Substitutions at the interface of a nanobody designed against a Bacteroidota ester cyclase

The target was an ester cyclase from Bacteroidota, possibly a single domain of the full protein, with this sequence: MNTINKESFLREFMHEIWNEKNLEKIEKYIHNQYTIHLDPGDPWQGKTLSRSEFKNRLESGSFEPFPDIHFEITSAIEEEDYVAVTWILTGTNLGKIGEHPPTKRTINTTGITVYHFKDDLINGHTQIFDRKTVMKQLGFI

The site spanned helices, strands and loops, and was engaged by a nanobody (VHH) with this starting sequence: QLQLVESGGGLVQAGGSMRLSCAASRNTKFLPMGWHRQAPGKQRELVAKIIAKYTDYADSVKGRFTISRDNTKNTVYLQMNSLKVEDTAVYYCAARTSREPYSYWGQGTQVTVSS

A model of the two together, with the target as the first chain:
């Protein structure tokens, strides 16, 4: 049985896709169906995305508002078809967020994501992170 | 991985202009990019940066240098006008994946400004 090391695979995904913005490589990591099971405050919560929709979510939701967005994984636990990670998220707001013009302010927040695996690919997540701190850092509240 | 290759350097007379190019091995649309320079005996310094549409410059080059990006060619440019002898340096193209530090560097191109 060929079983990948899912923690190493996930760390590679976070580096190459999220941090390096190498979107040409999405099919290497992401299943053709990606479900956002729980992610309070995320417009895509509860939806199952195609690879192209997953790419669009990264572009419009993250890379356009925060072109220097970066995840630092602080801990990771692999069990069966899951990898749970804690992380630090940083970036600079240089694009619009909804009706808000770019603030040029920086963000630094933390969160927890449980990534789901199917067929040795990432096919979804359950996530909680401190969106209120981000809103305060951006001056929206 | 990302490879960066600078070109366009050379010898130029003071008061002249020169355009440097930085060819990237893949699309860098969403990556912060910058030009740095290092004069003999000096520390490397950031000259210009571009993040999305946002640009910024070192005080010593404001009004004379312009950074720009052409994502269809995977290329970042540095237009240098009104060159001074003190602009003589090796110029490096760089990219980063976080706020700091820059993680990808070209090999550099020499710019020599003669009086």
């Amino acid at each position: 049985m060929n079983t990948i090391n899912k923690e190493s695979f996930l760390r590679e995904f976070m580096h190459e896709i999220w941090n390096e913005k190498n979107l040409e490589k999405i099919e290497k990591y992401i299943h053709n169906q990606y479900t956002i099971h729980l992610d309070p405050g995320d417009p895509w919560q509860g939806k199952t995305l195609s690879r192209s929709e997953f790419k669009n979510r990264l572009e419009s939701g993250s890379f356009e508002p925060f072109p220097d967005i970066h995840f630092e994984i602080t801990s990771a636990i692999e069990e069966e078809d899951y990898v749970a990670v804690t992380w630090i998220l940083t970036g600079t707001n240089l694009g619009k967020i909804g009706e808000h013009p770019p603030t040029k302010r920086t963000i630094n927040t933390t969160g927890i994501t449980v990534y789901h695996f199917k067929d040795d690919l990432i096919n979804g997540h359950t996530q909680i992170f401190d969106r209120k701190t981000v809103m305060k850092q951006l001056g929206f509240i | 991985q990302l490879q960066l290759v600078e070109s366009g350097g050379g010898l130029v007379q003071a008061g002249g202009s020169m355009r440097l190019s930085c060819a990237a091995s893949r699309n860098t649309k969403f990556l912060p990019m910058g030009w740095h320079r290092q004069a003999p005996g000096k520390q490397r310094e950031l000259v210009a940066k571009i993040i999305a549409k946002y640009t910024d410059y070192a005080d010593s080059v404001k009004g004379r240098f312009t950074i720009s990006r052409d994502n269809t060619k995977n290329t970042v440019y540095l237009q240098m006008n009104s060159l001074k002898v003190e602009d003589t340096a090796v110029y490096y193209c760089a990219a980063r994946t976080s706020r700091e530090p820059y993680s990808y560097w070209g090999q550099g191109t020499q710019v020599t400004v003669s009086s």

On the target, a polar stretch comprising Asn19, Glu20, Lys21 and Asn22 was accompanied by the acidic Glu59, Glu64 and Asp68 and the nonpolar Phe63, Pro67 and Leu94. Both chains are numbered sequentially, without an antibody scheme. All structures and binding outcomes were computed, and none came from experiment. Mutations were made only in the nanobody, and each variant was compared with the template, the best design at that point.

The Leu31Ala variant's predicted grip on the target was looser than before. Leu31, in CDR1, had rested against target Glu20 and Lys21, and with alanine the nanobody could not be placed reliably. A methyl group was probably too short to cover the aliphatic parts of those side chains.

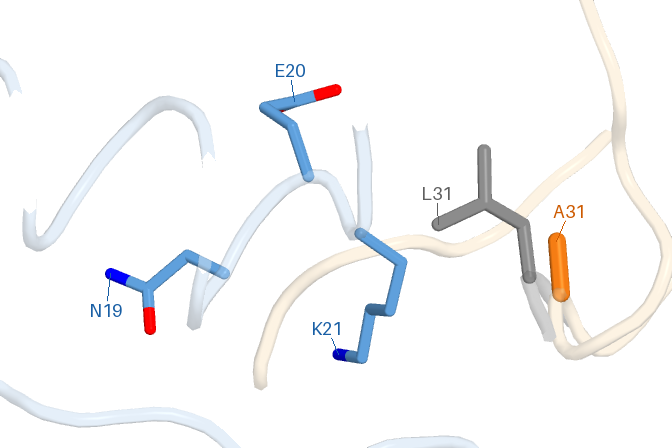
Leu31Ala beside target Asn19, Glu20 and Lys21, with the old side chain gray, the new one orange and target residues blue. Throughout, dashed lines are the polar contacts of just the one model drawn; a bond that most other predictions lack is treated as absent in the text.

The modeled complex suggested that Ser98His left binding about unchanged. Both residues at this CDR3 position lay against target His70, so the larger polar side chain apparently fitted without adding much. Serine was retained.

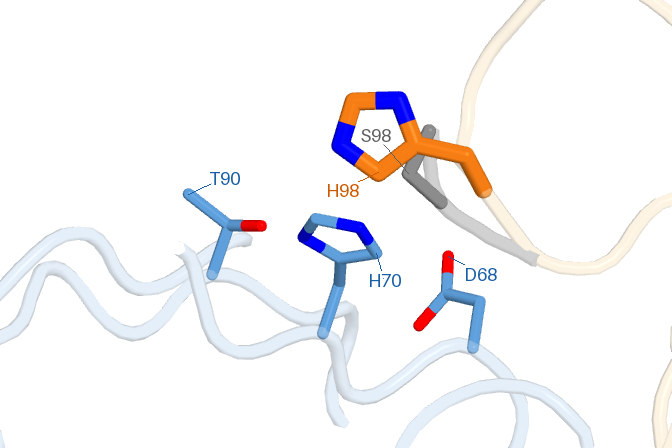
Ser98His with target Asp68, His70 and Thr90.

For Arg99Leu, the prediction was that binding deteriorated. Arg99, in CDR3, had made no persistent contact with the target, yet the variant lacked a dependable pose. The contacts did not explain this result.

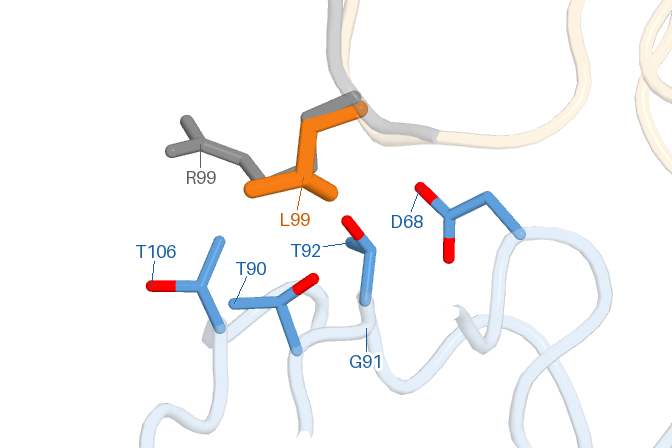
Arg99Leu with target Asp68, Thr90, Thr92 and Thr106.

The Arg26Ser/Tyr54Met/Thr97Glu variant's computed grip was far looser than the template's, and its placement was uncertain. Arg26, in CDR1, had formed a salt bridge with target Glu20, hydrogen-bonded to its backbone and touched Asn22. Tyr54, in CDR2, had covered target Leu94, while Thr97, in CDR3, had met target Asn19 and Glu20. Removing a positive charge and adding a negative one near Glu20 was plausibly unfavorable, although no mutation was isolated.

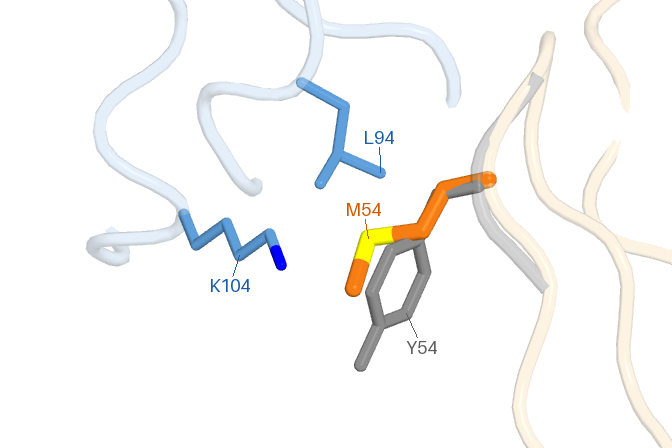
Tyr54Met with target Leu94 and Lys104, the variant superimposed on the template's pose.

Modeling suggested that Phe30Gly greatly loosened binding. The CDR1 phenyl ring had sat against target Lys21, Glu59 and Phe63, and no well-defined complex emerged without it. Glycine removed that packing surface and may also have made the loop more flexible.

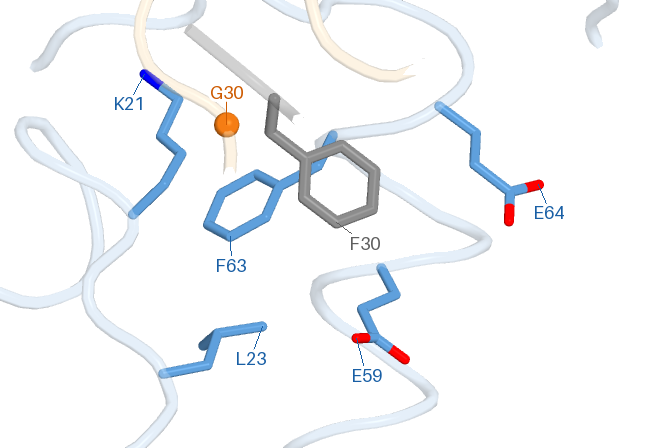
Phe30Gly with target Lys21, Glu59 and Phe63.

With Arg26Ser, Phe30Leu and Arg99Lys together, predicted binding deteriorated sharply, leaving no reliable pose. Serine could not reproduce the salt bridge to target Glu20, and leucine offered target Phe63 no aromatic face, whereas lysine preserved the charge at position 99. The CDR1 changes seemed the likelier causes, but the effects were not separable.

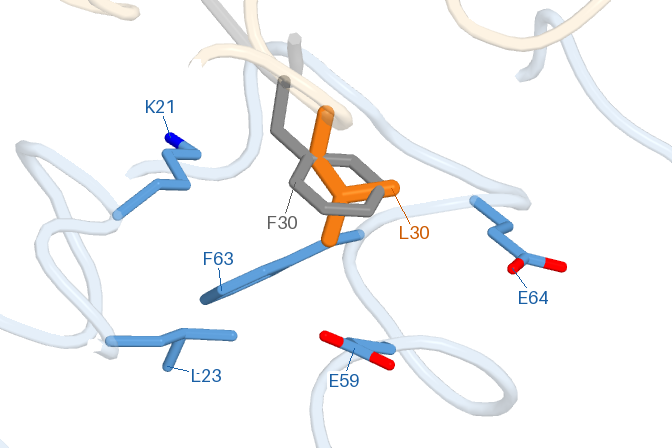
Phe30Leu with target Lys21, Glu59 and Phe63.

The Tyr104His variant's predicted grip was neither appreciably tighter nor looser. Histidine at this CDR3 position kept a hydrogen bond to target Glu20 but lost tyrosine's packing against it, suggesting that the packing contributed little. The template kept tyrosine.

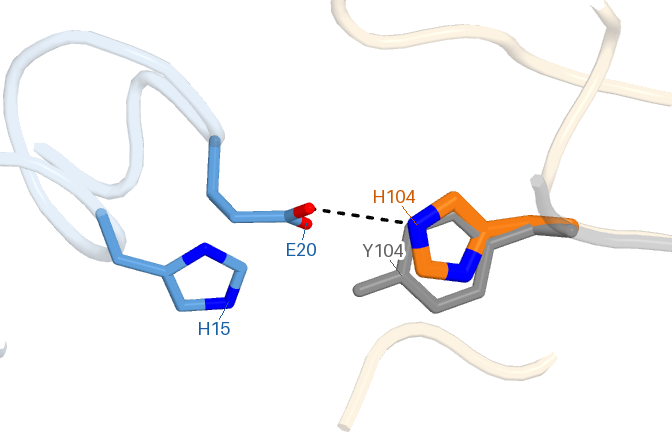
Tyr104His with target His15 and Glu20.

The model suggested that Pro32Leu, Thr97Asp and Arg99Tyr jointly loosened binding. Pro32, in CDR1, had touched target Asp68, and Arg99 had lacked a steady partner. Aspartate at position 97 may have been repelled by target Glu20, but the variant's pose was too uncertain to establish this, and the other mutations could have contributed.

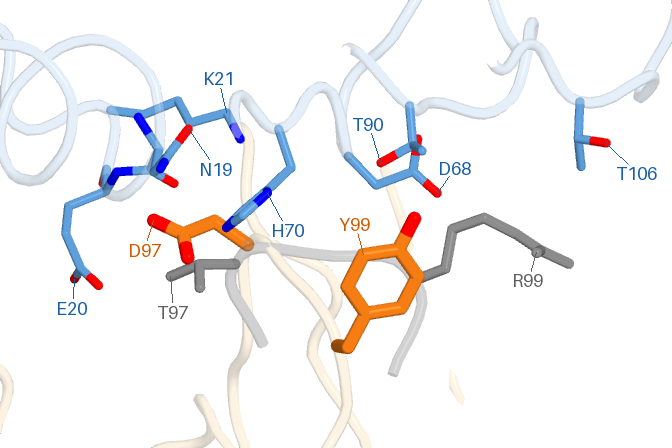
Thr97Asp and Arg99Tyr with target Asn19, Glu20, Asp68 and His70, the variant superimposed on the template's pose.

For Arg26Tyr, Phe30Tyr and Pro32Thr, the prediction was that binding improved greatly, and this variant became the template. Tyr26 gave up the salt bridge but still bonded to the backbone of target Glu20 and touched Asn22. Tyr30 kept phenylalanine's contacts, reached target Leu23 and Glu64, and added a hydrogen bond to Glu59, as suits a hydroxyl-bearing ring beside a carboxylate. Thr32 made no lasting contact. Elsewhere, nanobody Thr97 gained hydrogen bonds to the backbone of target Asn19 and, through its own backbone, to Lys21, while nanobody Leu31 and Ala52 lost packing against target Glu20 and Pro67, respectively. The added hydrogen bonds may have outweighed the losses, but no single mutation could be credited.

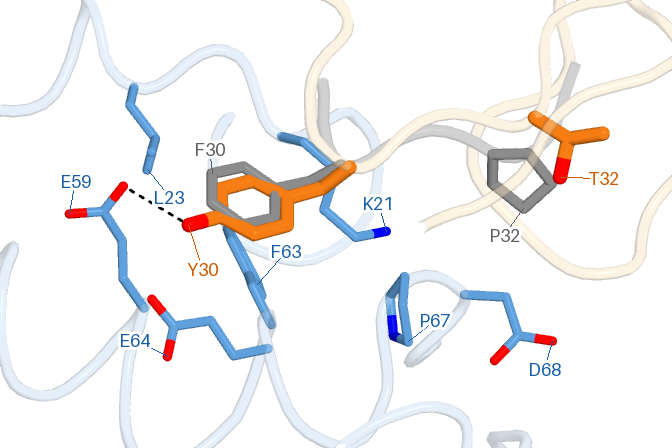
Phe30Tyr and Pro32Thr with target Lys21, Glu59, Phe63 and Asp68.

The Tyr30Thr/Ile51Met/Thr97Asn variant's expected grip was far looser than the new template's, with no settled binding mode. Threonine was probably too small to replace the ring against target Glu59 and Phe63. Methionine changed the shape of a CDR2 contact with target Pro67 and Leu94, and asparagine may have mismatched the hydrogen bonds that Thr97 had made to target Asn19, Glu20 and Lys21.

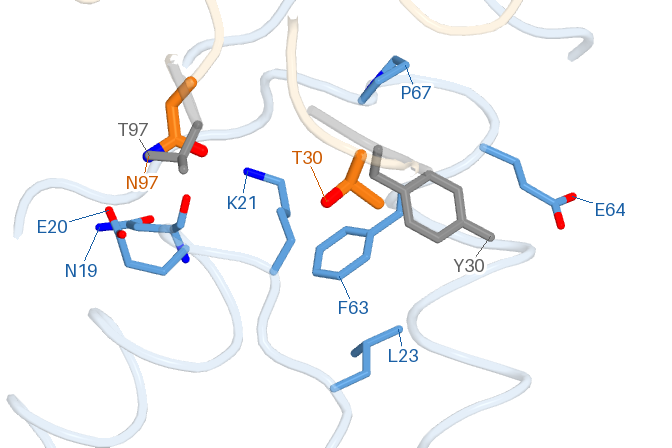
Tyr30Thr and Thr97Asn with target Asn19, Glu20, Lys21 and Phe63, the variant superimposed on the template's pose.

Modeling indicated that Thr97Tyr, Ser98Asn and Tyr104Pro together loosened binding substantially. These mutations altered the CDR3 contacts with the target's polar stretch and His70, and no trustworthy complex resulted. Tyrosine may have been too bulky at position 97, and proline could not donate a hydrogen bond to target Glu20, but their shares of the loss were unknown.

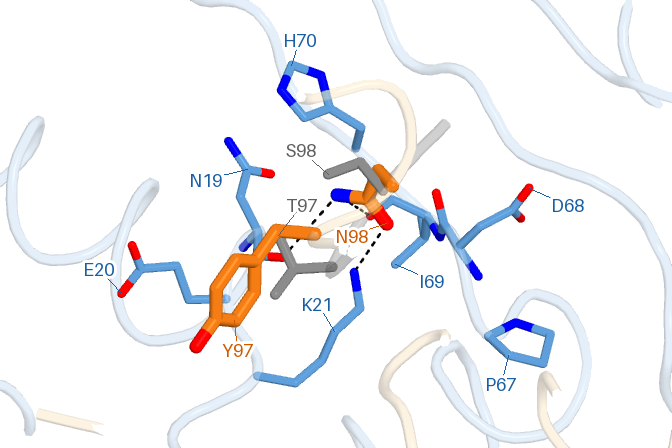
Thr97Tyr and Ser98Asn with target Asn19, Glu20, Lys21 and His70.

With Ser98Leu, computed binding deteriorated severely, and the nanobody's position became uncertain. Because histidine had been tolerated beside target His70 in the earlier template, size alone was an unlikely explanation. A branched, nonpolar side chain may have fitted this polar surface poorly.

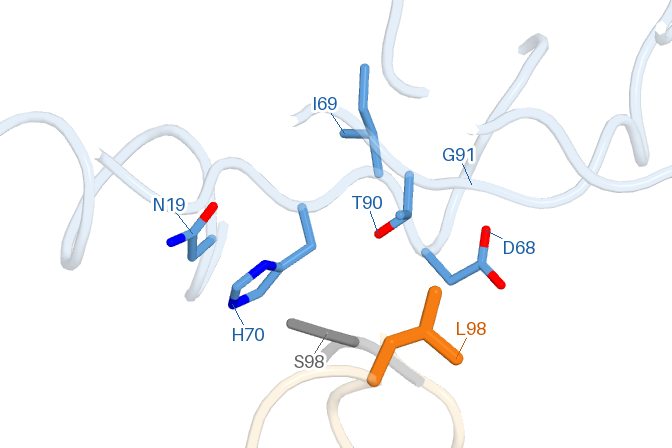
Ser98Leu with target Asn19, Asp68 and His70.

The Tyr26Asp variant's predicted grip was much looser than before. Tyr26 had contacted target Asn22 and the Glu20 backbone, whereas aspartate yielded no credible pose. Its short, negative side chain probably could not reach the same partners and was repelled by Glu20.

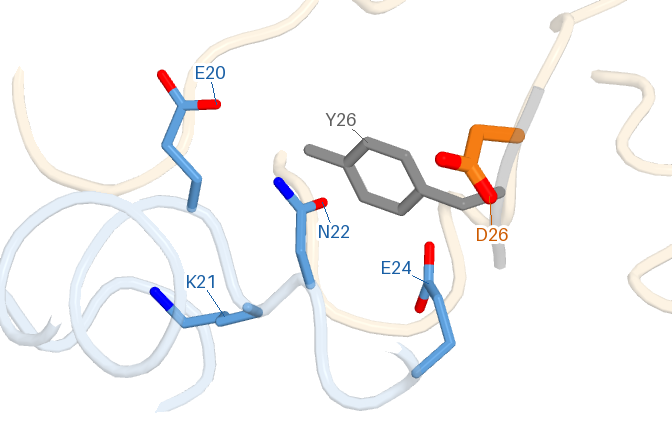
Tyr26Asp with target Glu20, Asn22 and Glu24.

The modeled complex suggested that Tyr26Arg, Ala52Met and Tyr54Ile tightened binding, and all three were carried forward. Arg26 restored the salt bridge to target Glu20 while keeping the backbone hydrogen bond and the Asn22 contact. In CDR2, Met52 packed against target Pro67, which alanine had only grazed. Ile54 still met target Leu94 but lost tyrosine's contact with Lys104. Charge pairing and fuller packing were both plausible contributors.

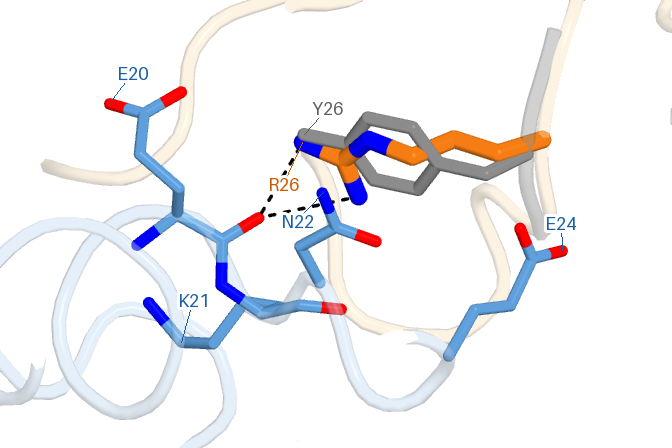
Tyr26Arg with target Glu20, Asn22 and Glu24.

For Arg26His, Asn27His and Tyr30Arg, all in CDR1, the prediction was that binding deteriorated greatly, without a reliable pose. Histidine, being mostly neutral, was unlikely to sustain the salt bridge to target Glu20, and arginine at position 30 replaced a well-packed ring with a positive charge near target Lys21. Asn27 had only brushed target Glu24, so its role was unclear.

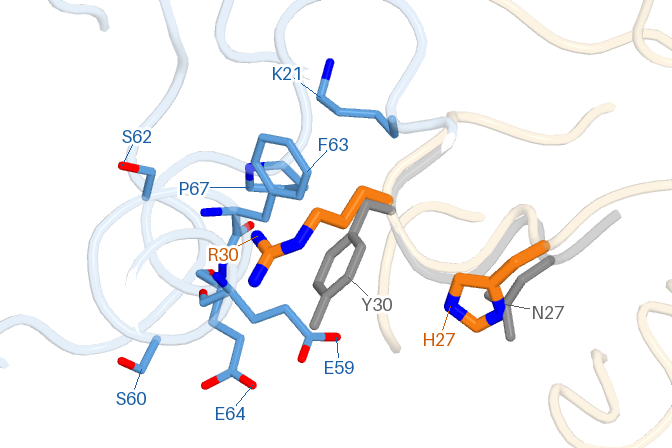
Tyr30Arg and Asn27His with target Lys21, Glu59, Phe63 and Glu64, the variant superimposed on the template's pose.

The Ile54Tyr variant's predicted grip was tighter than before, and the mutation was kept. Tyrosine retained the contact with target Leu94 and regained Lys104, probably because its longer, flat side chain could span both. This implied that the previous gain had come from Tyr26Arg, Ala52Met or both, despite the isoleucine.

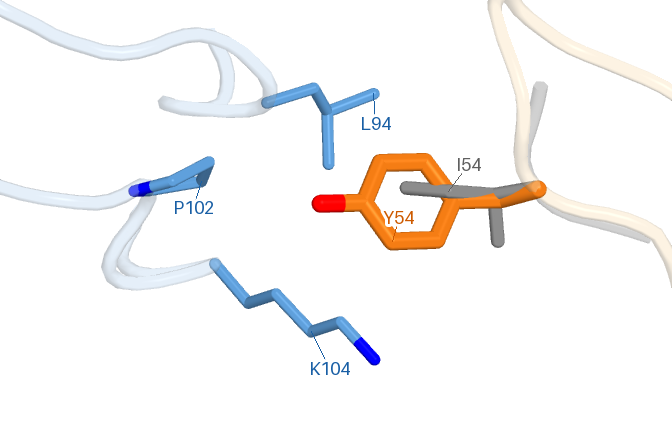
Ile54Tyr with target Leu94, Pro102 and Lys104.

This variant was the best overall, with a confidently modeled interface and far better predicted binding than the starting design. It differed from the start by Phe30Tyr, Pro32Thr and Ala52Met, giving this sequence: QLQLVESGGGLVQAGGSMRLSCAASRNTKYLTMGWHRQAPGKQRELVAKIIMKYTDYADSVKGRFTISRDNTKNTVYLQMNSLKVEDTAVYYCAARTSREPYSYWGQGTQVTVSS

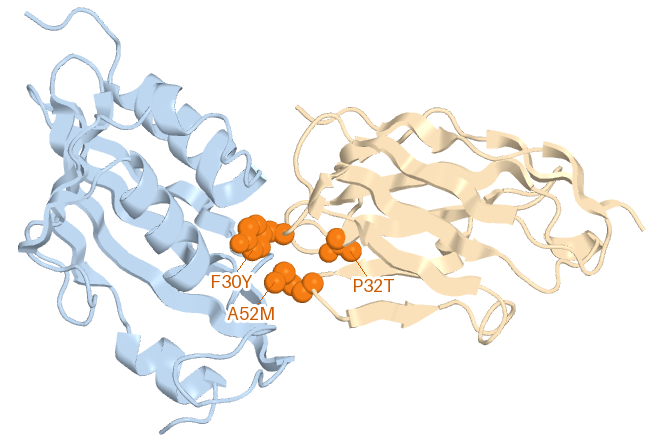
The final complex, with the target pale blue, the nanobody pale orange and side chains differing from the start as orange spheres.

Overall, the predictions favored a binder that combined hydrogen bonds to the target's polar stretch with packing on its nonpolar residues. In CDR1, they favored arginine at position 26 against target Glu20, although tyrosine was also accommodated, and leucine at 31 against target Lys21. Position 30 appeared to need an aromatic ring against target Phe63, with tyrosine also bonding to Glu59. In CDR2, the preferred design covered target Pro67, Leu94 and Lys104 with Ile51, Met52 and Tyr54, of which only the tyrosine was tested alone. In CDR3, it used Thr97 for hydrogen bonding, a polar residue at 98 and a hydrogen-bond donor at 104, and retained Arg99 for reasons the contacts left unexplained. The predictions disfavored truncating positions 30 or 31, leucine at 98 or 99, and an acidic residue near target Glu20, at position 26 and, on the weaker evidence of combined mutations, at 97.